The target is an RNA-binding protein, or possibly one domain of it, from an unclassified Candidatus Bathyarchaeota archaeon. The site spans an acidic helix, its flanking loops and a neighbouring strand with exposed hydrophobic side chains.

Target sequence: MAGEKPTVWIGKSGAAASTMNEIKRQLKAQGRVKIRVLRSALHERDMDEIASQVAEETSSSIIEVRGHTFILHKPKEPKKGL

Starting antibody Fv: VH: EVQLVQSGAEVKKPGASVKVSCKASGYDITGRPIYWVRQAPGQGLEWIGEILPLTGKANFNEKFKSRATLTVDTSTSTAYLELSSLRSEDTAVYYCARRPGDGYWGQGTLVTVSS VL: DIQMTQSPSSLSASVGDRVTITCKASQNIGTFVAWFQQKPGKAPKGLIRSASTLESGVPSRFSGSGSGTDFTLTISSLQPEDFATYYCQQYLRKPLTFGQGTKVEIK

A model of the two together, with the target as the first chain:
Amino acid sequence: MAGEKPTVWIGKSGAAASTMNEIKRQLKAQGRVKIRVLRSALHERDMDEIASQVAEETSSSIIEVRGHTFILHKPKEPKKGL
Amino acid sequence: EVQLVQSGAEVKKPGASVKVSCKASGYDITGRPIYWVRQAPGQGLEWIGEILPLTGKANFNEKFKSRATLTVDTSTSTAYLELSSLRSEDTAVYYCARRPGDGYWGQGTLVTVSS
Amino acid sequence: DIQMTQSPSSLSASVGDRVTITCKASQNIGTFVAWFQQKPGKAPKGLIRSASTLESGVPSRFSGSGSGTDFTLTISSLQPEDFATYYCQQYLRKPLTFGQGTKVEIK
């Protein structure tokens, strides 16, 4: 668990639309995503600010903030029509 | 059901402190910020600050930073705003809320500061 | 600080009208905008997040649009329960800031 590799990176511009869509896709498919925040993104905002903004945009909860990574969680949506 | 229930109205004299509680239920509070906002009579909304219960880290509007303290007790699912050195201009309804746009706000706590 | 300026400050409308409220940010905030409804004596209620994402339980007659600096909230067919004050809010950077509000009144 603690050794899980990040699958999304956030850089200087924060989460671009394509990055946000990938986070949403992983949350929908797997219920969680580990995100690395590059040092350039931390110049004006801290880890808690960035994590909170991404959680807001993706309707998810933060379950870990460690170093320059954070993990989001969202319960998987039941498949419609099963 | 998500609920945020705040402590009752307070009447304070200038120079005193007030501590407003906000008890959350219906969700796990650790991974979502709790926001504090106030509204003076007949006025708009003003952000005081926020706290992320997971880390205990608070961020403040600079206007309040020297007088405001935000804490959370995760064992009771309760967030607290303490505002010190009260002035008459601090008379307002104080709200806690779970993150913007989510639709879950406390009912508000009227704090009246008068001599 | 990022200022949020709403237009109009108030408006009068009839049931069934289409109502549009605008909000302008003093700098580019992407889509980090929320909209709230507040009735007298009540706490605000969230309507829209991410400029255009409708919150759960909010009627489909509400919609939001915009990015960058210019944002709108639209009520496609005003209902009696929609007479309230509406606020926009940016949540890109602290301090989080609200527009001054738009009061929607019955004509």
């Amino acid at each position: 668990m603690a050794g899980e590799k990040p699958t999304v990176w956030i850089g200087k511009s924060g989460a671009a639309a394509s990055t946000m869509n990938e986070i949403k896709r992983q949350l929908k498919a797997q219920g969680r995503v580990k995100i690395r925040v590059l040092r350039s993104a931390l110049h004006e905002r801290d880890m808690d600010e960035i994590a909170s903004q991404v959680a807001e945009e993706t309707s998810s909860s933060i379950i870990e903030v460690r170093g320059h990574t954070f993990i989001l969680h969202k319960p998987k949506e039941p498949k419609k029509g099963l | 059901e998500v609920q945020l229930v705040q402590s009752g109205a307070e009447v304070k004299k200038p120079g005193a402190s007030v501590k407003v509680s906000c008890k959350a239920s219906g969700y796990d509070i650790t991974g979502r910020p709790i926001y504090w906002v106030r509204q003076a009579p007949g006025q708009g909304l003003e952000w005081i600050g926020e706290i992320l219960p997971l880390t205990g880290k608070a961020n403040f509007n600079e206007k309040f930073k020297s007088r405001a303290t935000l804490t959370v007790d995760t064992s009771t699912s309760t967030a607290y705003l303490e505002l010190s050195s009260l002035r008459s201009e601090d008379t307002a309804v104080y709200y806690c809320a779970r993150r913007p746009g989510d639709g879950y706000w406390g009912q508000g706590t009227l704090v009246t500061v008068s001599s | 600080d990022i200022q949020m300026t709403q237009s109009p400050s108030s408006l009068s409308a009839s049931v069934g009208d289409r109502v549009t409220i605008t909000c302008k940010a003093s700098q580019n905030i992407g889509t980090f905008v929320a909209w709230f409804q507040q009735k007298p004596g009540k706490a605000p209620k969230g309507l829209i997040r991410s400029a255009s994402t409708l919150e759960s339980g909010v009627p489909s007659r509400f919609s939001g649009s915009g990015s960058g600096t210019d944002f709108t909230l639209t009520i496609s067919s005003l209902q009696p329960e929609d007479f309230a004050t509406y606020y926009c809010q940016q949540y890109l950077r602290k301090p989080l800031t609200f527009g001054q509000g738009t009061k929607v009144e019955i004509k």

Binder residues are labelled heavy or light, all others belong to the target, and numbering is sequential along each chain. Nothing here is measured: structures and effects on binding are all computed.

What happens with heavy Gly31Ser, heavy Leu54Phe and light Phe32Trp?

Prediction: Computed binding goes down sharply, so the start remains the parent sequence. Originally, heavy Gly31 pairs its backbone with Ile62, heavy Leu54 covers Ile62 through Glu64, and light Phe32 lies against Gln53 and Glu57. Larger side chains may crowd these spots, but the candidate yields no reliable structure to check.

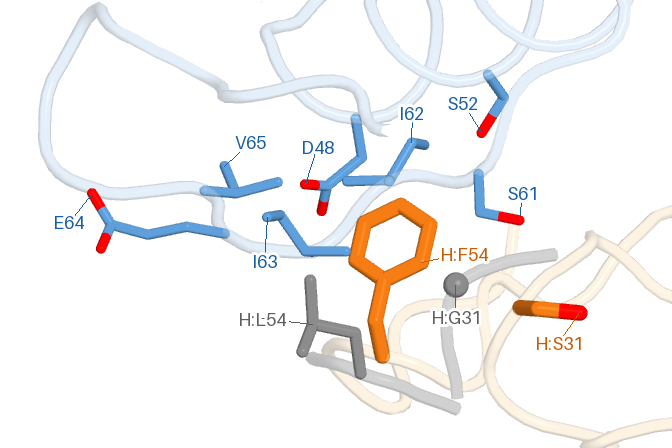
Heavy Leu54Phe and Gly31Ser near target Ser61 through Val65, with old side chains gray, new ones orange and target residues blue. Dashes in these pictures mark polar contacts in a single prediction; the text counts only contacts that most of the models share.

How do heavy Gly31Ile, light Arg49Val and light Tyr91Asn fare?

Prediction: Predicted binding is much weaker. In the parent sequence, framework residue light Arg49 hydrogen-bonds to Glu56 and Ser59, and light Tyr91 to Gln53 and Glu57. The candidate cannot be placed with confidence, leaving the fate of these bonds, and heavy Gly31's, unknown.

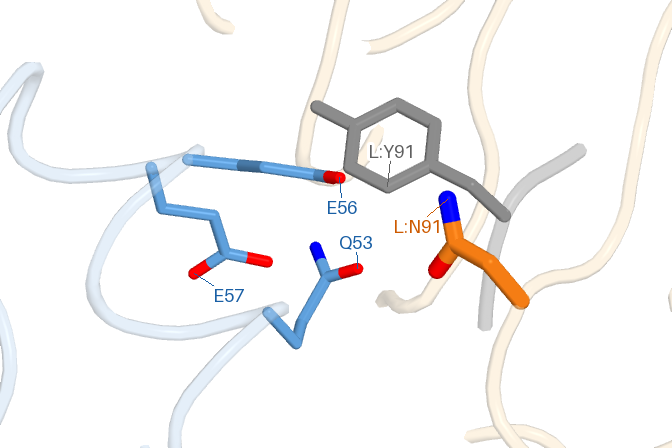
Light Tyr91Asn beside target Gln53, Glu56 and Glu57.

What about heavy Asn59Asp with light Leu92Phe?

Prediction: The modelled interaction gets stronger, and both edits are kept. In CDR-L3, light Phe92 retains the backbone hydrogen bond to Gln53 and adds packing against Glu44 and Arg45. Light Lys94 gains a salt bridge to Asp46. These gains may outweigh placing heavy Asp59 near the like charges of Asp46 and Asp48.

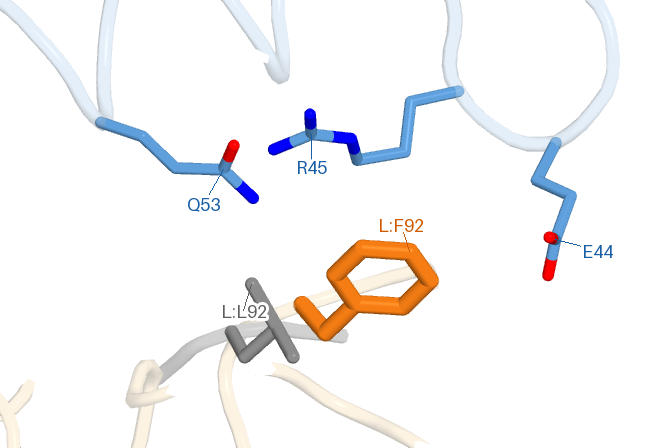
Light Leu92Phe with target Glu44, Arg45 and Gln53.

What follows from heavy Gly31Thr and light Phe92Gly?

Prediction: Predicted affinity is lower. Heavy Thr31 preserves the backbone pairing with Ile62 and adds contact with Ser61. Light Gly92 still bonds to Gln53 but has no ring to cover Glu44 and Arg45, a plausible cost.

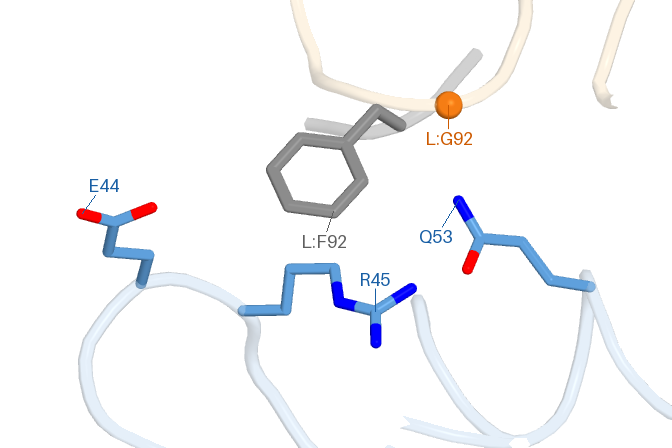
Light Phe92Gly with target Glu44, Arg45 and Gln53.

How do heavy Gly31Thr, heavy Arg32Ser and light Tyr91His compare with the parent sequence?

Prediction: This candidate is predicted to bind worse. Heavy Thr31 again meets Ser61, and light His91 keeps the tyrosine's contacts with Gln53 and Glu56. Heavy Ser32, perhaps too short, loses the arginine's hydrogen bond to the Ser60 backbone. Light Lys94 also loses its salt bridge.

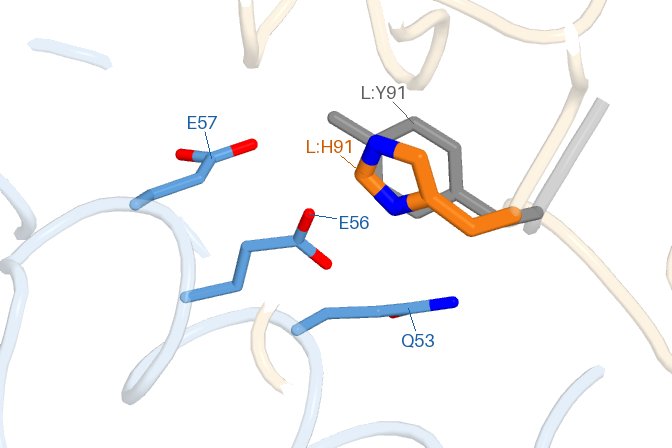
Light Tyr91His near target Gln53, Glu56 and Glu57.

What do light Arg49Asp and light Tyr91Gly do?

Prediction: Computed binding goes down. Both original residues rest against Glu56, and neither replacement holds a lasting target contact. Removing a ring while adding negative charge near an acidic helix probably suits this patch poorly.

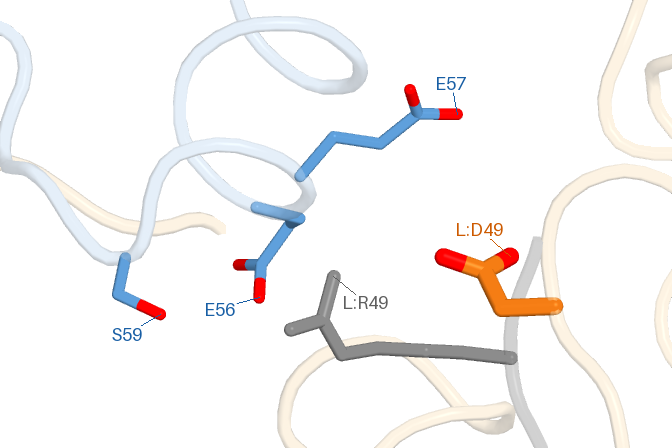
Light Arg49Asp near target Glu56, Glu57 and Ser59.

What comes of heavy Gly31Thr, heavy Asp59Asn and light Lys94Tyr?

Prediction: Predicted affinity is higher, making this the parent sequence. Heavy Thr31 adds packing on Ser61, while restoring heavy Asn59 removes a negative charge beside Asp46 and Asp48. Light Tyr94 gives up the salt bridge to Asp46 but keeps the packing and backbone bond to Glu49. Reduced repulsion may help, though no edit is tested alone.

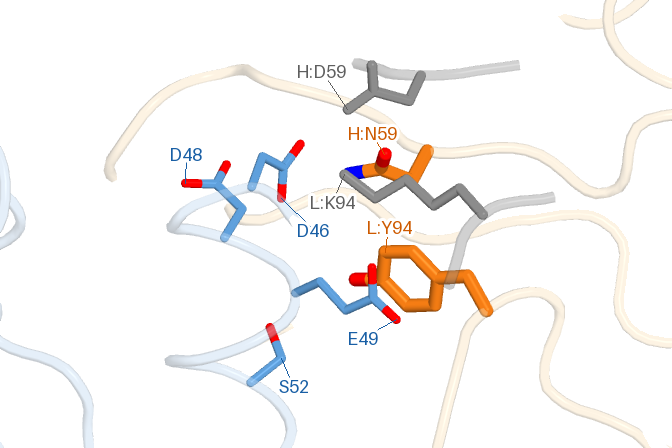
Light Lys94Tyr and heavy Asp59Asn around target Asp46, Asp48 and Glu49.

How does heavy Thr55His with light Arg49Asn perform?

Prediction: The modelled interaction gets weaker. Heavy His55 still bonds to Asp48 and touches Val65, while light Asn49 trades contact with Ser59 for a bond to the Glu56 backbone. The cost may lie elsewhere: heavy Leu52 leaves Ile62, and light Tyr91 loses its bond to Gln53.

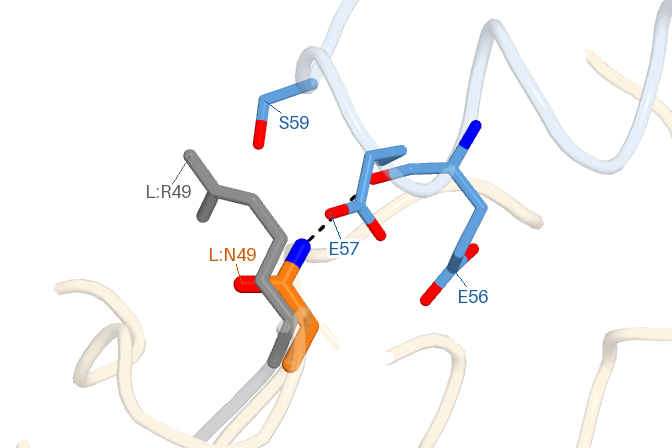
Light Arg49Asn beside target Glu56, Glu57 and Ser59.

What is the effect of heavy Leu54Ser and light Thr31Ile?

Prediction: Predicted binding is far weaker. In CDR-H2, heavy Ser54 only grazes the strand that leucine covers, and neighbouring heavy Leu52 loses contact with Asp48. Light Ile31 gives up just a marginal contact with Glu57, so lost hydrophobic packing seems the likelier cause.

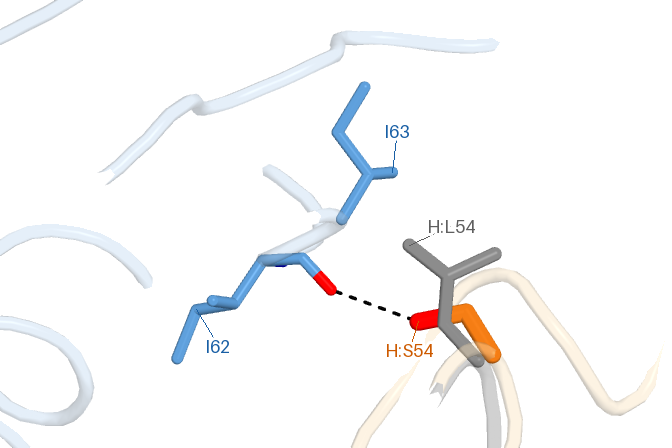
Heavy Leu54Ser near target Ile62 and Ile63, with the old binder laid onto the new pose.

What happens with heavy Leu52Gln and heavy Gly101Asn?

Prediction: Computed binding goes down steeply. Heavy Gln52 stays against Asp48 but loses Ile62, whose hydrocarbon surface probably suits leucine better than an amide. Heavy Thr55 also loses its bond to Asp48. Heavy position 101 merely brushes Glu56 with either residue.

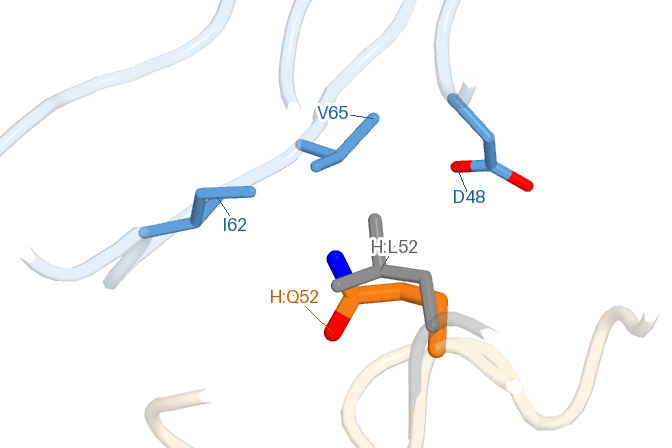
Heavy Leu52Gln among target Asp48, Ile62 and Val65.

What does light Tyr91Leu do alone?

Prediction: The candidate is predicted to bind worse. Leucine still lies against Glu56 but loses the tyrosine's packing and hydrogen bond with Glu57, along with the backbone bond to Gln53. Hydrophobic bulk apparently cannot replace a ring tipped with a hydroxyl here.

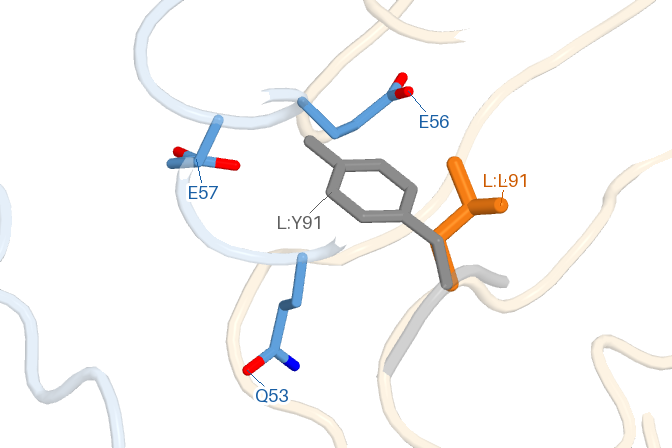
Light Tyr91Leu facing target Gln53, Glu56 and Glu57.

And heavy Asn59Tyr together with light Tyr91Gln?

Prediction: Predicted affinity is much lower. Heavy Tyr59 packs and hydrogen-bonds with Asp46 and Asp48, which asparagine scarcely reaches, but light Gln91 retains only the Glu56 contact. The binder also shifts on the target, so the new bonds may come at the expense of the overall fit.

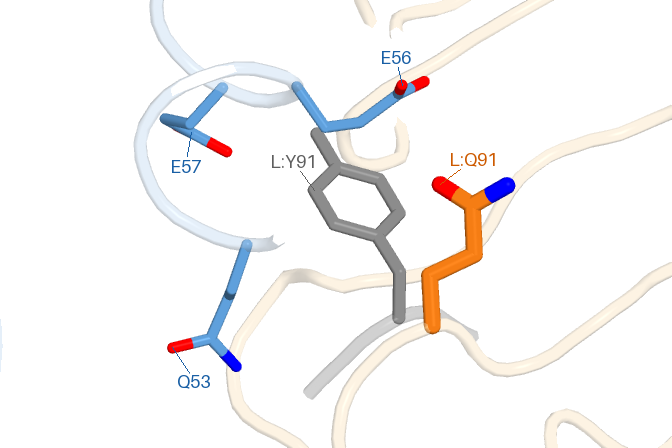
Light Tyr91Gln facing target Gln53, Glu56 and Glu57.

How do heavy Lys57Asp and light Ser56Val fare?

Prediction: The modelled interaction gets much weaker, and no dependable arrangement emerges. In the parent sequence, heavy Lys57 forms a salt bridge with Asp46 and touches Asp48, whereas light Ser56 only skims the target's tail. Charge reversal beside those aspartates is the more plausible cause.

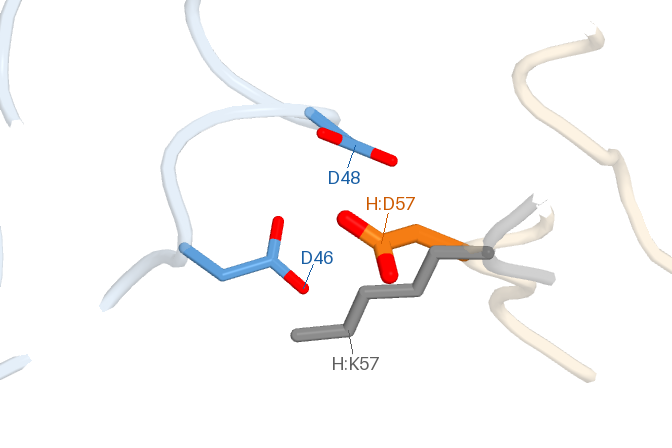
Heavy Lys57Asp near target Asp46 and Asp48, with the candidate laid onto the parent sequence's pose.

What results from heavy Leu54Gly by itself?

Prediction: Predicted binding is far weaker. The candidate's placement is uncertain, but glycine has no side chain to replace leucine's packing along Ile62, Ile63 and Glu64. This agrees with the serine result and suggests that heavy Leu54 is an anchor.

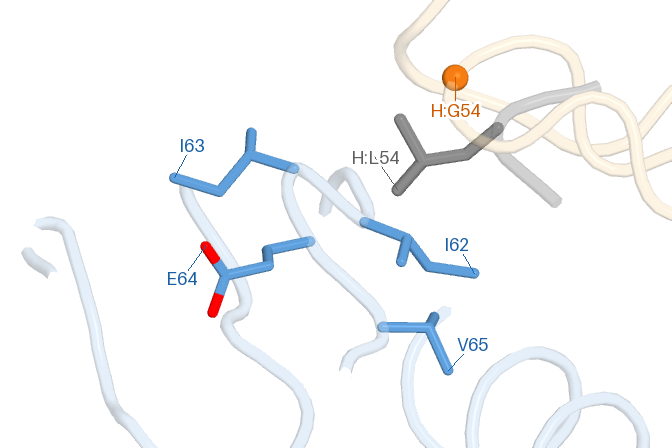
Heavy Leu54Gly beside target Ile62 through Val65.

How does light Arg93Ser affect the design?

Prediction: Computed binding goes down greatly, leaving no trustworthy structure. Light Arg93 lies against Arg45 despite their like charges, so its contacts do not readily explain a loss this large.

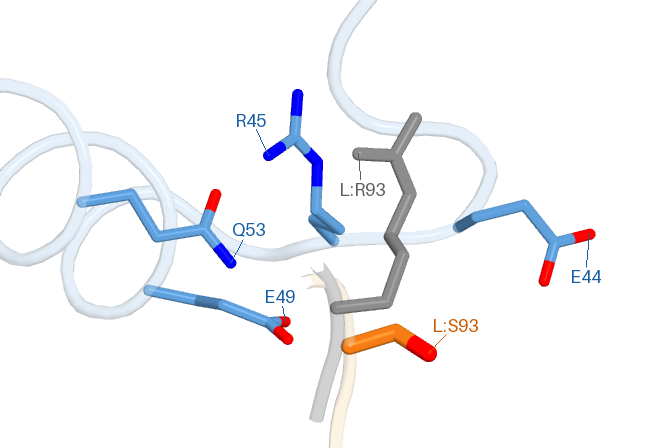
Light Arg93Ser with target Glu44, Arg45, Glu49 and Gln53.

What about heavy Pro100Gly?

Prediction: This candidate is predicted to bind better and becomes the parent sequence. In CDR-H3, proline's packing against Glu56 and Ser59 gives way to hydrogen bonds from the glycine backbone to both. Glycine offers an amide hydrogen and flexibility that proline lacks, which probably lets the loop settle at the helix end. Light Phe32 also gains contact with Ala15.

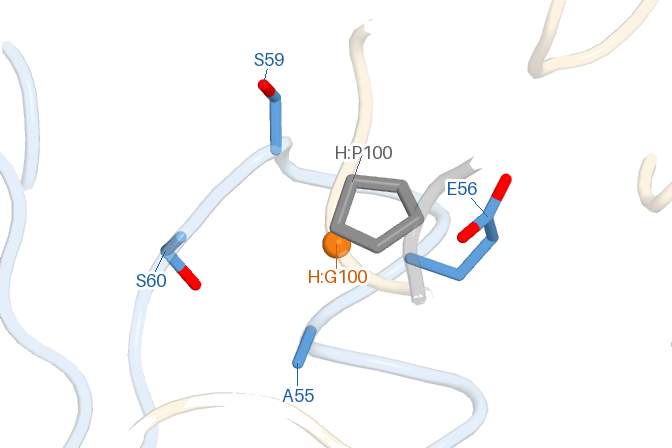
Heavy Pro100Gly near target Ala55, Glu56, Ser59 and Ser60.

What do light Arg49Asn and light Ser50Leu do together?

Prediction: Predicted affinity is far lower. Light Asn49 loses the Ser59 contact, and light Leu50 replaces a hydrogen bond to Glu57 with nonpolar packing, probably a poor trade beside a carboxylate. Heavy Leu52 and heavy Leu54 also lose contact with Ile62.

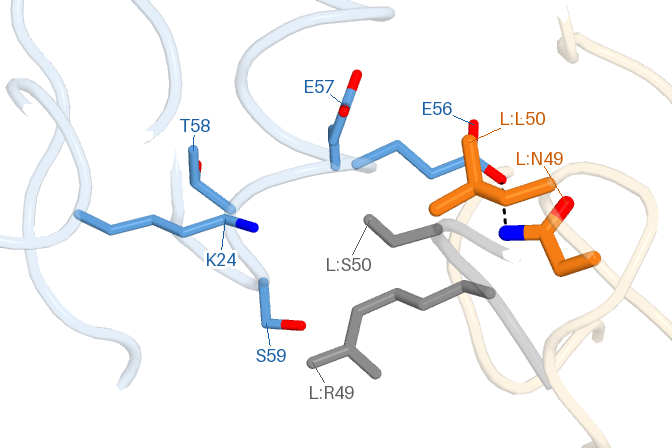
Light Arg49Asn and Ser50Leu near target Lys24, Glu56, Glu57 and Ser59.

The best design carries heavy Gly31Thr, heavy Pro100Gly, light Leu92Phe and light Lys94Tyr. Its predicted binding is much stronger than the start's, and its interface is modelled with confidence.

Best design: VH: EVQLVQSGAEVKKPGASVKVSCKASGYDITTRPIYWVRQAPGQGLEWIGEILPLTGKANFNEKFKSRATLTVDTSTSTAYLELSSLRSEDTAVYYCARRGGDGYWGQGTLVTVSS VL: DIQMTQSPSSLSASVGDRVTITCKASQNIGTFVAWFQQKPGKAPKGLIRSASTLESGVPSRFSGSGSGTDFTLTISSLQPEDFATYYCQQYFRYPLTFGQGTKVEIK

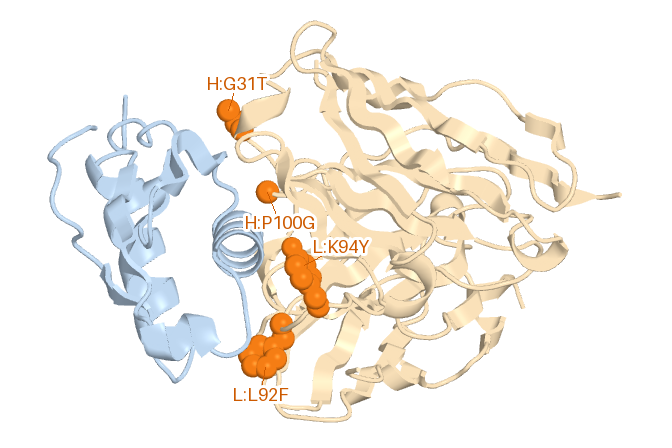
The whole final complex, with the target pale blue, the binder pale orange and side chains that differ from the start as orange spheres.

Along the target strand, the predictions favor leucines at heavy 52 and 54 against Ile62, with heavy Thr31 pairing backbones and heavy Arg32 bonding to Ser60 and Ser61. Near Asp46 and Asp48, they favor positive or neutral polar side chains: heavy Thr55, Lys57 and Asn59.

Along the helix, they favor heavy Gly100 for backbone bonds, heavy Arg99 opposite Glu56, and hydroxyls from light Ser50 and Tyr91 toward Glu57. Light Arg93 is best retained, flanked by aromatic residues. Single edits support the choices at heavy 54 and 100 and light 91 and 93; the others rest on combined edits or modelled contacts.

The predictions argue against shrinking the hydrophobic anchors or making them polar, replacing light Tyr91 or Arg93, and turning positive residues acidic opposite this already acidic surface.